# A nanobody against the helical face of a KTSC domain protein

The surface covered by this nanobody, on a KTSC domain-containing protein from Gimesia, was largely helical, with strands and loops alongside. It mixed aromatic and aliphatic side chains with acidic ones.

Target sequence: MRFRVFRAFSRLFSRKRDIVNYLSVADGIDFQLRDGTVTPGFRWPDVTRIETYKIDLMVYDEVALRFSTSTGRYEILEGHAAFQDCFAELEQQFGLSPEWYFQVMEQAFETNHRVLYQKAGVGSN

Starting nanobody sequence: QLQLVESGGGLVQAGGSMRLSCAASRNIADFAIGWHRQAPGKQRELVAKIPGTETSYADSVKGRFTISRDNTKNTVYLQMNSLKVEDTAVYYCAAIDLKISYKYWGQGTQVTVSS

In silico complex, binder last:
């Protein structure tokens, strides 16, 4: 039986190396940490910017989604289990046509970086 | 759930033609379908897509490739004419369910164009 520890680790959610997985929940994403702890992550209303691009992994590439929030930037890769859930939530939460996925794949050897969403009246975070 | 099975690949001489098929396991009328390809040592790229918003093609294949759909057979086709050695790749079918924003990929079919 594993014990949940919430105290200090809420401040560590911006540290990418502690997060080993992303979990889709009703109103956002929770983080699974290296020790197996599941802790609150980010919520859709707190997202200020969404970007997409390809990551070149030498043998193959992956599509990435990067979510900017007030507490940090979080990158969810196509290989993460939560990616498909995020993919579905982008239309429902932000009105994004899912065809952005084909757009990011349009040119080989390009990152094809795109801003999918920027909250009005908020600068770059 | 949706399953996609590509077929029709093989060996063809430069200048020749070939038609690829992407058979879907159920109705795809509300799906956007894209053909993609991955040449050796290259990233996967979009070659052609059919509605969504509009049919479009990569610049390198415009005028040579035609994507089409037969919804009564749940199948999308890629007609490839005037093939070049540079068209050699594994060709993948991808589908996006436009109602629920869910993506699916097929396993791919090899196309080899010899000079």
């Amino acid at each position: 039986m594993r014990f949940r520890v919430f105290r200090a680790f809420s401040r560590l959610f911006s540290r990418k190396r502690d997060i080993v997985n992303y979990l889709s929940v009703a109103d956002g994403i929770d983080f699974q940490l290296r020790d197996g702890t599941v802790t609150p992550g980010f919520r859709w209303p707190d997202v200020t910017r969404i970007e997409t691009y390809k990551i070149d992994l030498m043998v193959y590439d992956e599509v990435a989604l990067r979510f900017s929030t007030s507490t940090g930037r979080y990158e969810i890769l196509e290989g993460h289990a939560a990616f498909q859930d995020c993919f579905a939530e982008l239309e429902q939460q932000f009105g994004l046509s899912p065809e952005w996925y084909f757009q990011v794949m349009e040119q080989a050897f390009e990152t094809n970086h795109r801003v999918l969403y920027q909250k009005a009246g908020v600068g770059s975070n | 759930q949706l399953q996609l099975v590509e077929s029709g690949g093989g060996l063809v001489q430069a200048g020749g033609s070939m038609r690829l098929s992407c058979a879907a396991s159920r109705n795809i009328a509300d799906f956007a379908i894209g053909w993609h390809r991955q040449a050796p040592g290259k990233q996967r790229e979009l070659v052609a897509k059919i509605p969504g918003t509009e049919t479009s093609y990569a610049d390198s294949v415009k005028g040579r490739f035609t994507i089409s759909r037969d919804n009564t057979k749940n199948t999308v086709y890629l007609q490839m004419n005037s093939l070049k050695v540079e068209d050699t790749a594994v060709y993948y079918c991808a589908a996006i369910d436009l109602k629920i924003s869910y993506k699916y990929w097929g396993q791919g079919t090899q196309v080899t164009v010899s000079s």

The binder's CDR3 lay across target F87, P98, Y101 and F102, while its framework reached target M105 and F109. Residues are numbered sequentially along each chain, not by an antibody scheme. All structures and binding outcomes here were computed, and none was measured. Each mutant was made from, and compared with, the best design up to that point, called the parent sequence.

## Around target F87, P98 and F102

The prediction for G34V was that binding went sharply down. Binder G34, in CDR1, had only grazed target F102, and the valine mutant could not be placed reliably on the target. There may have been no room for a branched side chain so near the ring.

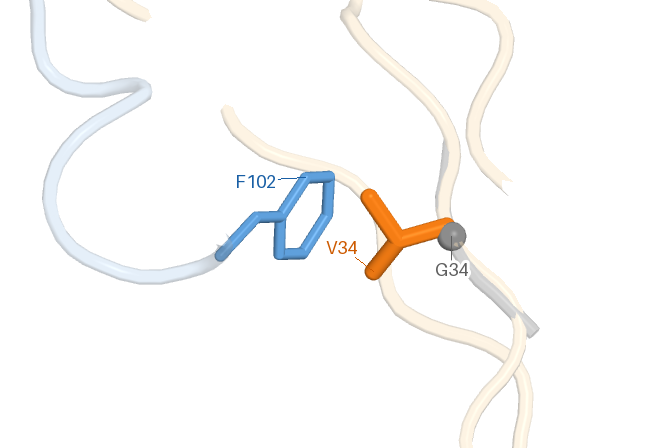
G34V laid onto the parent's pose beside target F102, with the old residue in gray, the new in orange and the target in blue. Only one of the repeated predictions is pictured each time, with dashes for its possible hydrogen bonds; some don't hold up in repeat predictions, and the text doesn't count them.

With S101G, the nanobody ranked far below the parent sequence in predicted binding. Binder S101, in CDR3, had rested against target F87, A88 and P98 and hydrogen-bonded to E91. No dependable complex emerged with glycine, which removed the hydroxyl and may also have loosened the loop.

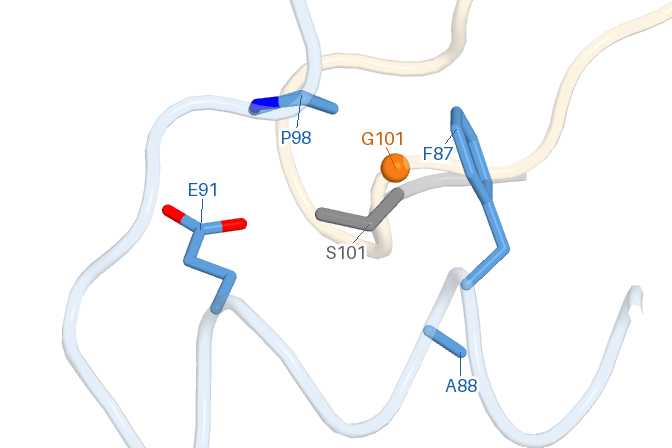
S101G laid onto the parent's pose, with target F87, A88, E91 and P98.

K49F/Y102F appeared to leave computed affinity much lower. In the parent, CDR2 residue K49 had touched target F102, and CDR3 residue Y102 had touched target Q84. The mutant's binding mode was uncertain, and the loss could not be assigned to either mutation alone.

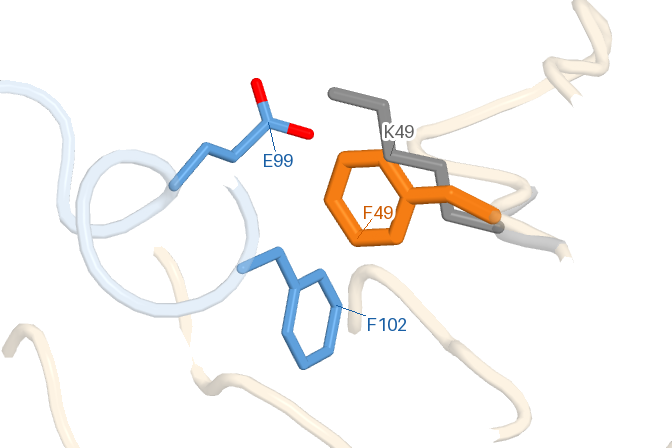
K49F laid onto the parent's pose, with target E99 and F102.

In terms of modelled binding, S101N made the nanobody far inferior to the parent sequence. No convincing arrangement replaced the serine's packing and its hydrogen bond to target E91. Asparagine can also form hydrogen bonds, so the contacts offered no clear reason for the loss in this background.

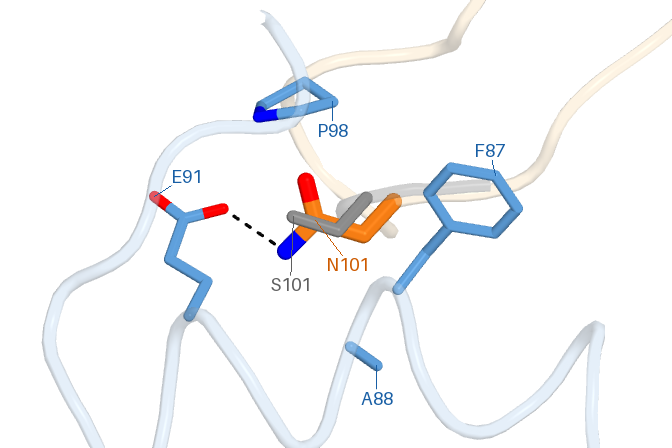
S101N with target F87, A88, E91 and P98.

For A32V/A94M, predicted binding was flat, and the parent was retained. Binder V32, in CDR1, packed against target F102, which alanine had only brushed, and M94, in CDR3, reached target Y101 as well as F102. Elsewhere, binder K49 gained a salt bridge to target E99, while the binder's G52 backbone lost its hydrogen bond to that residue. Such gains and losses may have cancelled.

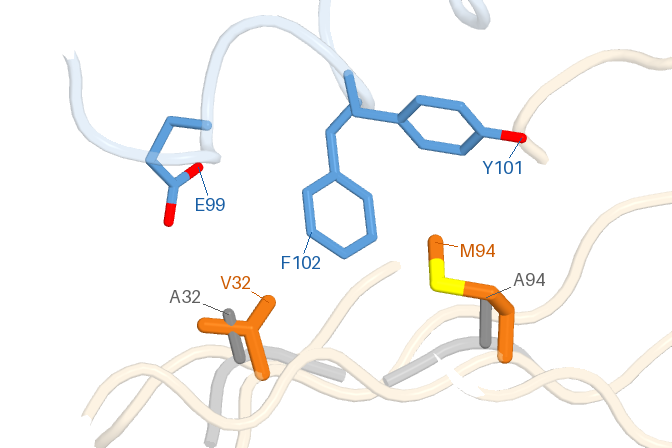
A32V/A94M with target E99, Y101 and F102.

The I96V/L98E mutant was predicted to rank far below the parent sequence as a binder. Both CDR3 residues had covered target P98, with I96 also meeting target F87 and F102, and the mutant found no well-defined position. Shortening one side chain and charging the other plausibly spoiled this nonpolar contact, although their shares were not separated.

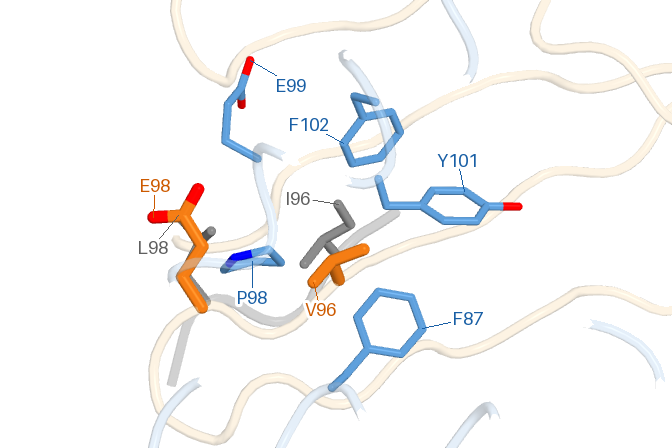
I96V/L98E with target F87, P98, E99, Y101 and F102.

## Beside target E99 and E91

A32L seemed to leave predicted affinity higher, and this mutant became the parent sequence. Where alanine had scarcely reached target E99 and F102, leucine packed against both, suggesting that it filled spare room. Binder R44 also gained salt bridges to target D61 and E78, and the binder's K103 backbone gained a hydrogen bond to target Q84. The bond from binder G52 to target E99 was lost.

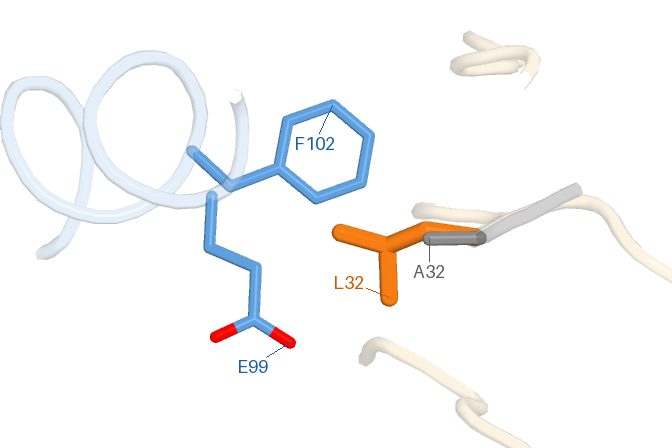
A32L with target E99 and F102.

As a binder, the S101Y mutant was computed to be inferior to this parent. Serine here touched target F87 and P98, whereas tyrosine reached A88 and E91 too, and further contacts formed elsewhere. These additions did not explain the decline, though the ring may have been too bulky to sit comfortably.

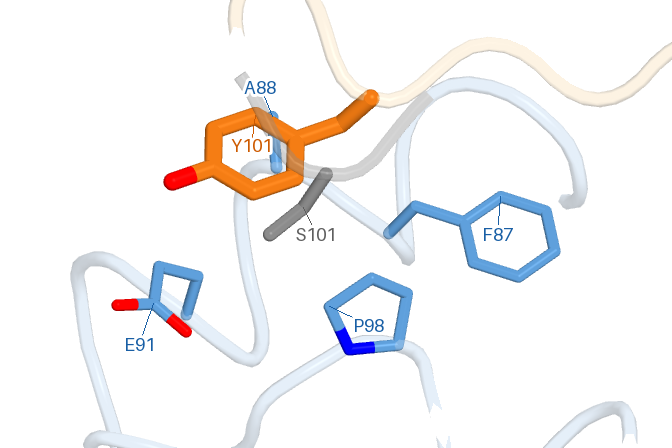
S101Y with target F87, A88, E91 and P98.

The call for L32R was a steep fall in predicted binding. The leucine's packing against target E99 and F102 gave way to a complex that could not be modelled with confidence. Despite the nearby acid, this site apparently suited a nonpolar side chain better than a long, charged one.

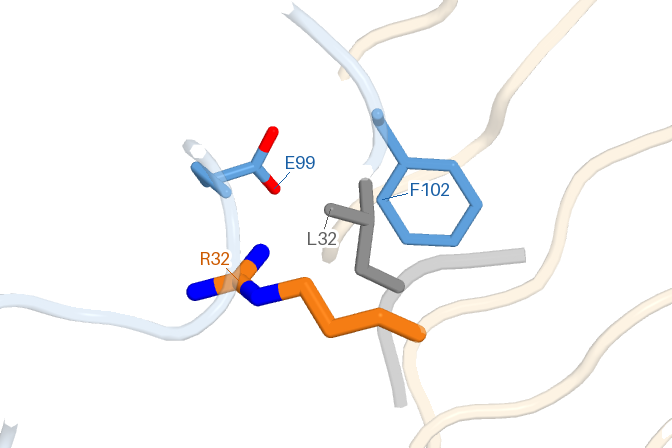
L32R with target E99 and F102.

With P51K, the nanobody ranked above the parent sequence in expected binding, and the mutation was carried forward with A32L. Binder P51, in CDR2, had made no lasting contact, whereas lysine formed a salt bridge with target E99. This position probably let a positive charge reach the acid without sacrificing existing packing.

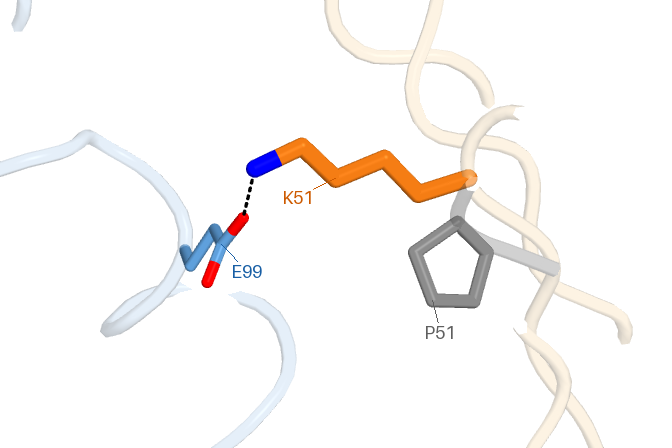
P51K with target E99.

## CDR3 against target Q84 and Y101

Y102R/K103L appeared to raise modelled affinity, and both mutations entered the parent sequence. Binder R102 lay against target Q84, as tyrosine had. Binder L103 kept the backbone hydrogen bond to Q84 and the packing on target F87 and Y101, but gave up lysine's salt bridge to E78 and contact with F83. Leucine may have suited the aromatic surroundings better, but neither mutation was tested alone.

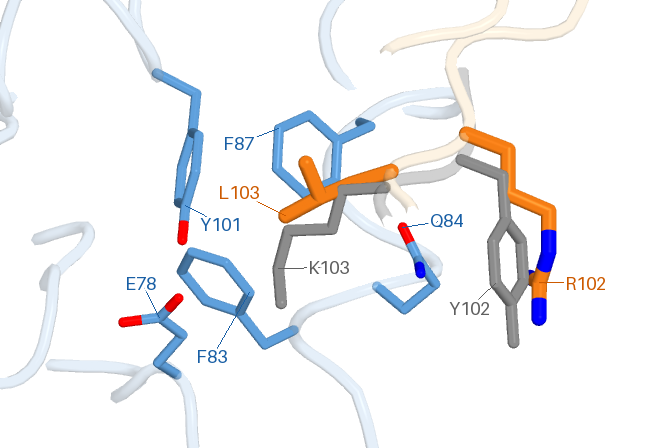
Y102R/K103L with target E78, F83, Q84, F87 and Y101.

For binding the target, L103Q was predicted to make the nanobody inferior to its parent. Glutamine still lay against target F87 and Y101, and a side-chain hydrogen bond to Q84 replaced the backbone one. That exchange presumably did not repay the cost of removing water from an amide beside aromatic rings.

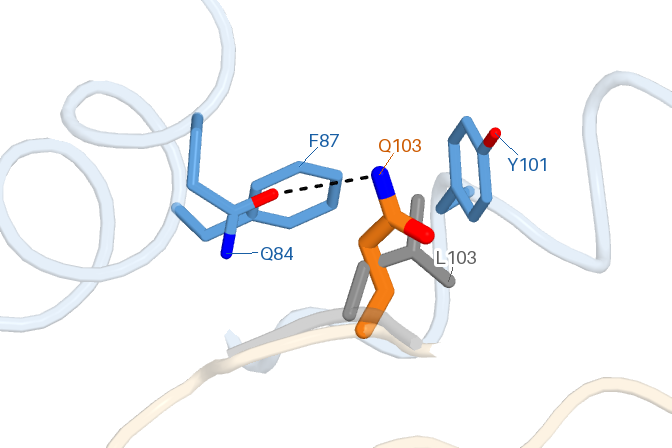
L103Q with target Q84, F87 and Y101.

The computed verdict on A94R was that binding dropped greatly. Arginine kept alanine's contact with target F102, but binder framework residue W105 lost both its hydrogen bond and its packing with target Y101. Since methionine had been tolerated here alongside A32V, the charged group seemed a likelier cause than length alone.

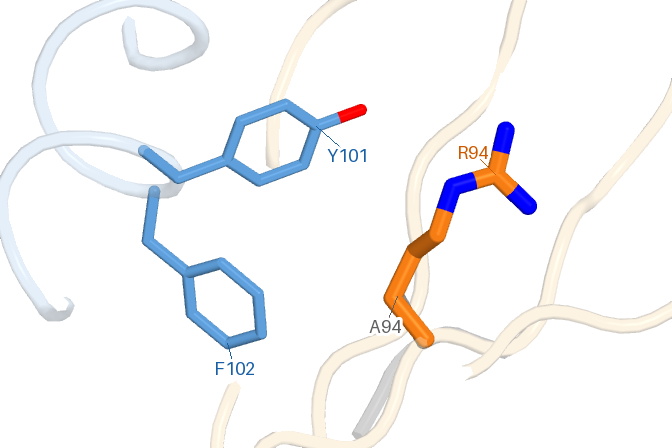
A94R with target Y101 and F102.

## The CDRs along the target helices

With L32W/K49E, the nanobody fell far below the parent sequence in predicted binding. Binder W32 still met target E99 and F102, but E49 hardly reached F102, and binder K51 lost its salt bridge to E99. Repulsion between the acids or crowding by tryptophan could each have contributed.

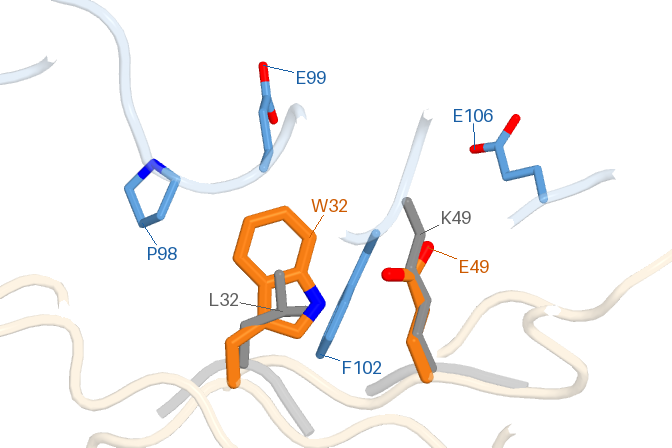
L32W/K49E with target P98, E99, F102 and E106.

I33W/R102F seemed to leave computed affinity about where it was, and the parent was kept. Binder position 33, in CDR1, only skimmed target F102 with either side chain, and binder position 102 stayed against target Q84. The unchanged contacts suggested that both sites were fairly permissive.

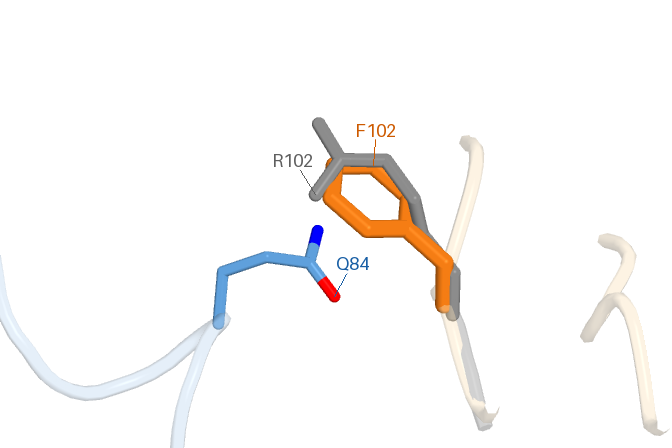
R102F with target Q84.

In terms of predicted binding, K49R put the nanobody on par with the parent sequence, and it was not adopted. Arginine preserved the packing against target F102 and added a salt bridge to E99. With binder K51 already paired to that acid, another positive partner may have had little to offer.

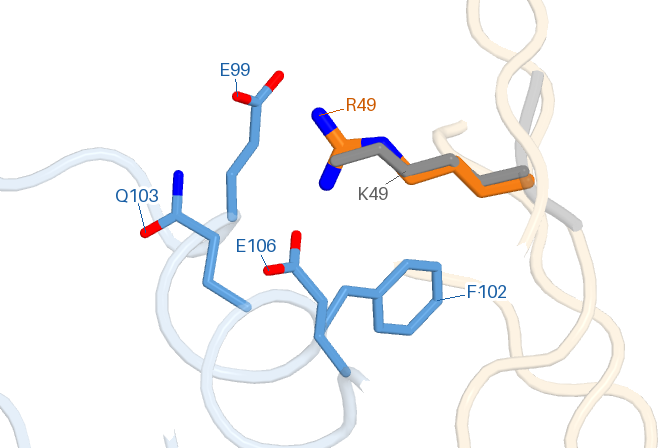
K49R with target E99, F102, Q103 and E106.

For I96V/L98F, the prediction was that binding went far down. Binder V96 still touched target P98 and F102, and binder F98 kept the contact with P98 while extending to E99, so the contacts did not account for the loss. I96V was common to both poor mutants at these positions, but was never isolated.

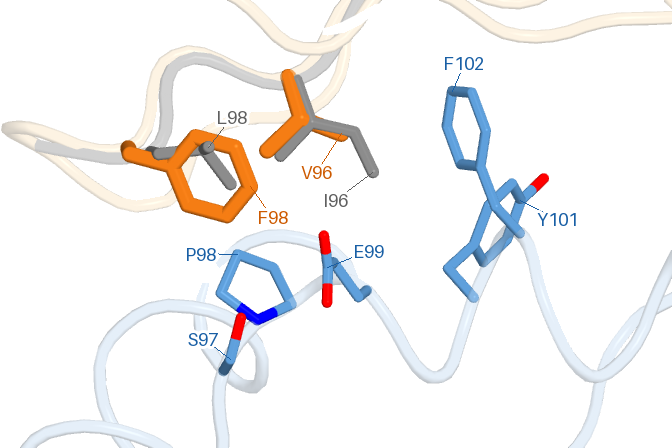
I96V/L98F with target S97, P98, E99, Y101 and F102.

With S101N, now made in the later background, the nanobody ranked alongside the parent sequence in modelled binding, and serine was retained. Asparagine reproduced the packing on target F87, A88 and P98 and the hydrogen bond to E91, although binder L98 lost touch with P98. The mutations accumulated since the start may have helped the interface absorb a change that had earlier been costly.

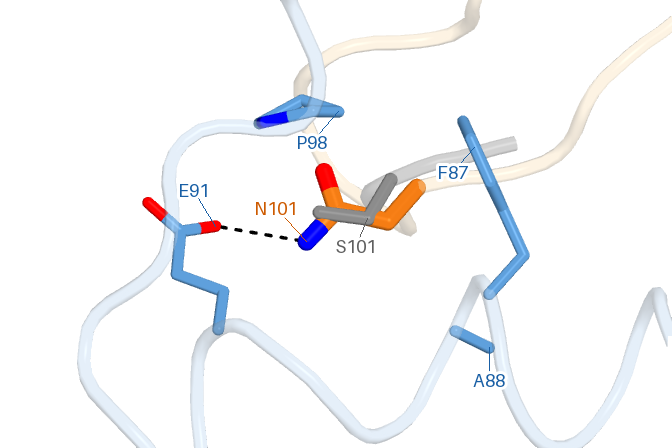
S101N with target F87, A88, E91 and P98.

## The interface as a whole

The best design carried A32L/P51K/Y102R/K103L. It ranked far above the starting nanobody in predicted binding, and its interface was modelled with confidence.

Final sequence: QLQLVESGGGLVQAGGSMRLSCAASRNIADFLIGWHRQAPGKQRELVAKIKGTETSYADSVKGRFTISRDNTKNTVYLQMNSLKVEDTAVYYCAAIDLKISRLYWGQGTQVTVSS

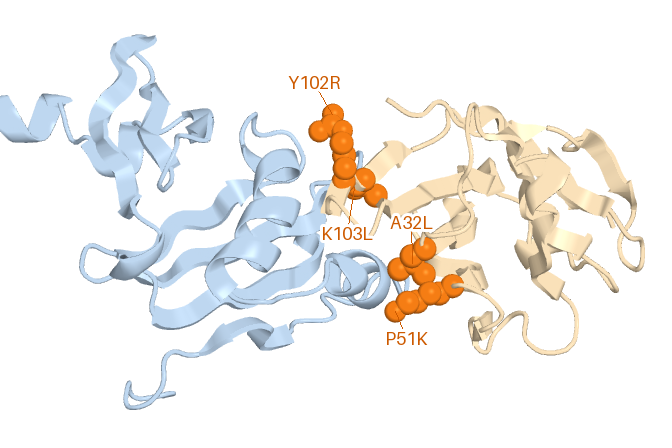
The final complex, with the target in pale blue, the binder in pale orange and the side chains that differ from the start as orange spheres.

The predictions favored a close, largely nonpolar fit around target P98 and F102, supplied by binder L32, A94, I96 and L98, with glycine kept at 34. They also favored lysine at binder position 51 to pair with target E99, lysine or arginine at 49, and leucine over glutamine at 103, against target F87 and Y101. Binder position 101 was best served by a small hydrogen-bonding residue facing target E91, most dependably serine, while binder position 102 appeared to accept arginine or an aromatic ring. Framework residues H36, K42 to L46 and W105 completed the binder's interface but were never varied.

The single changes that the predictions disfavored in the binder were arginine at 32 or 94, valine at 34, glycine or tyrosine at 101, and glutamine at 103. Paired changes that removed the positive charge at 49, or altered I96 and L98 together, also fared badly. Added contacts alone were a poor guide: the favored design combined aliphatic packing on the target's rings with a positive charge placed where it displaced none of that packing.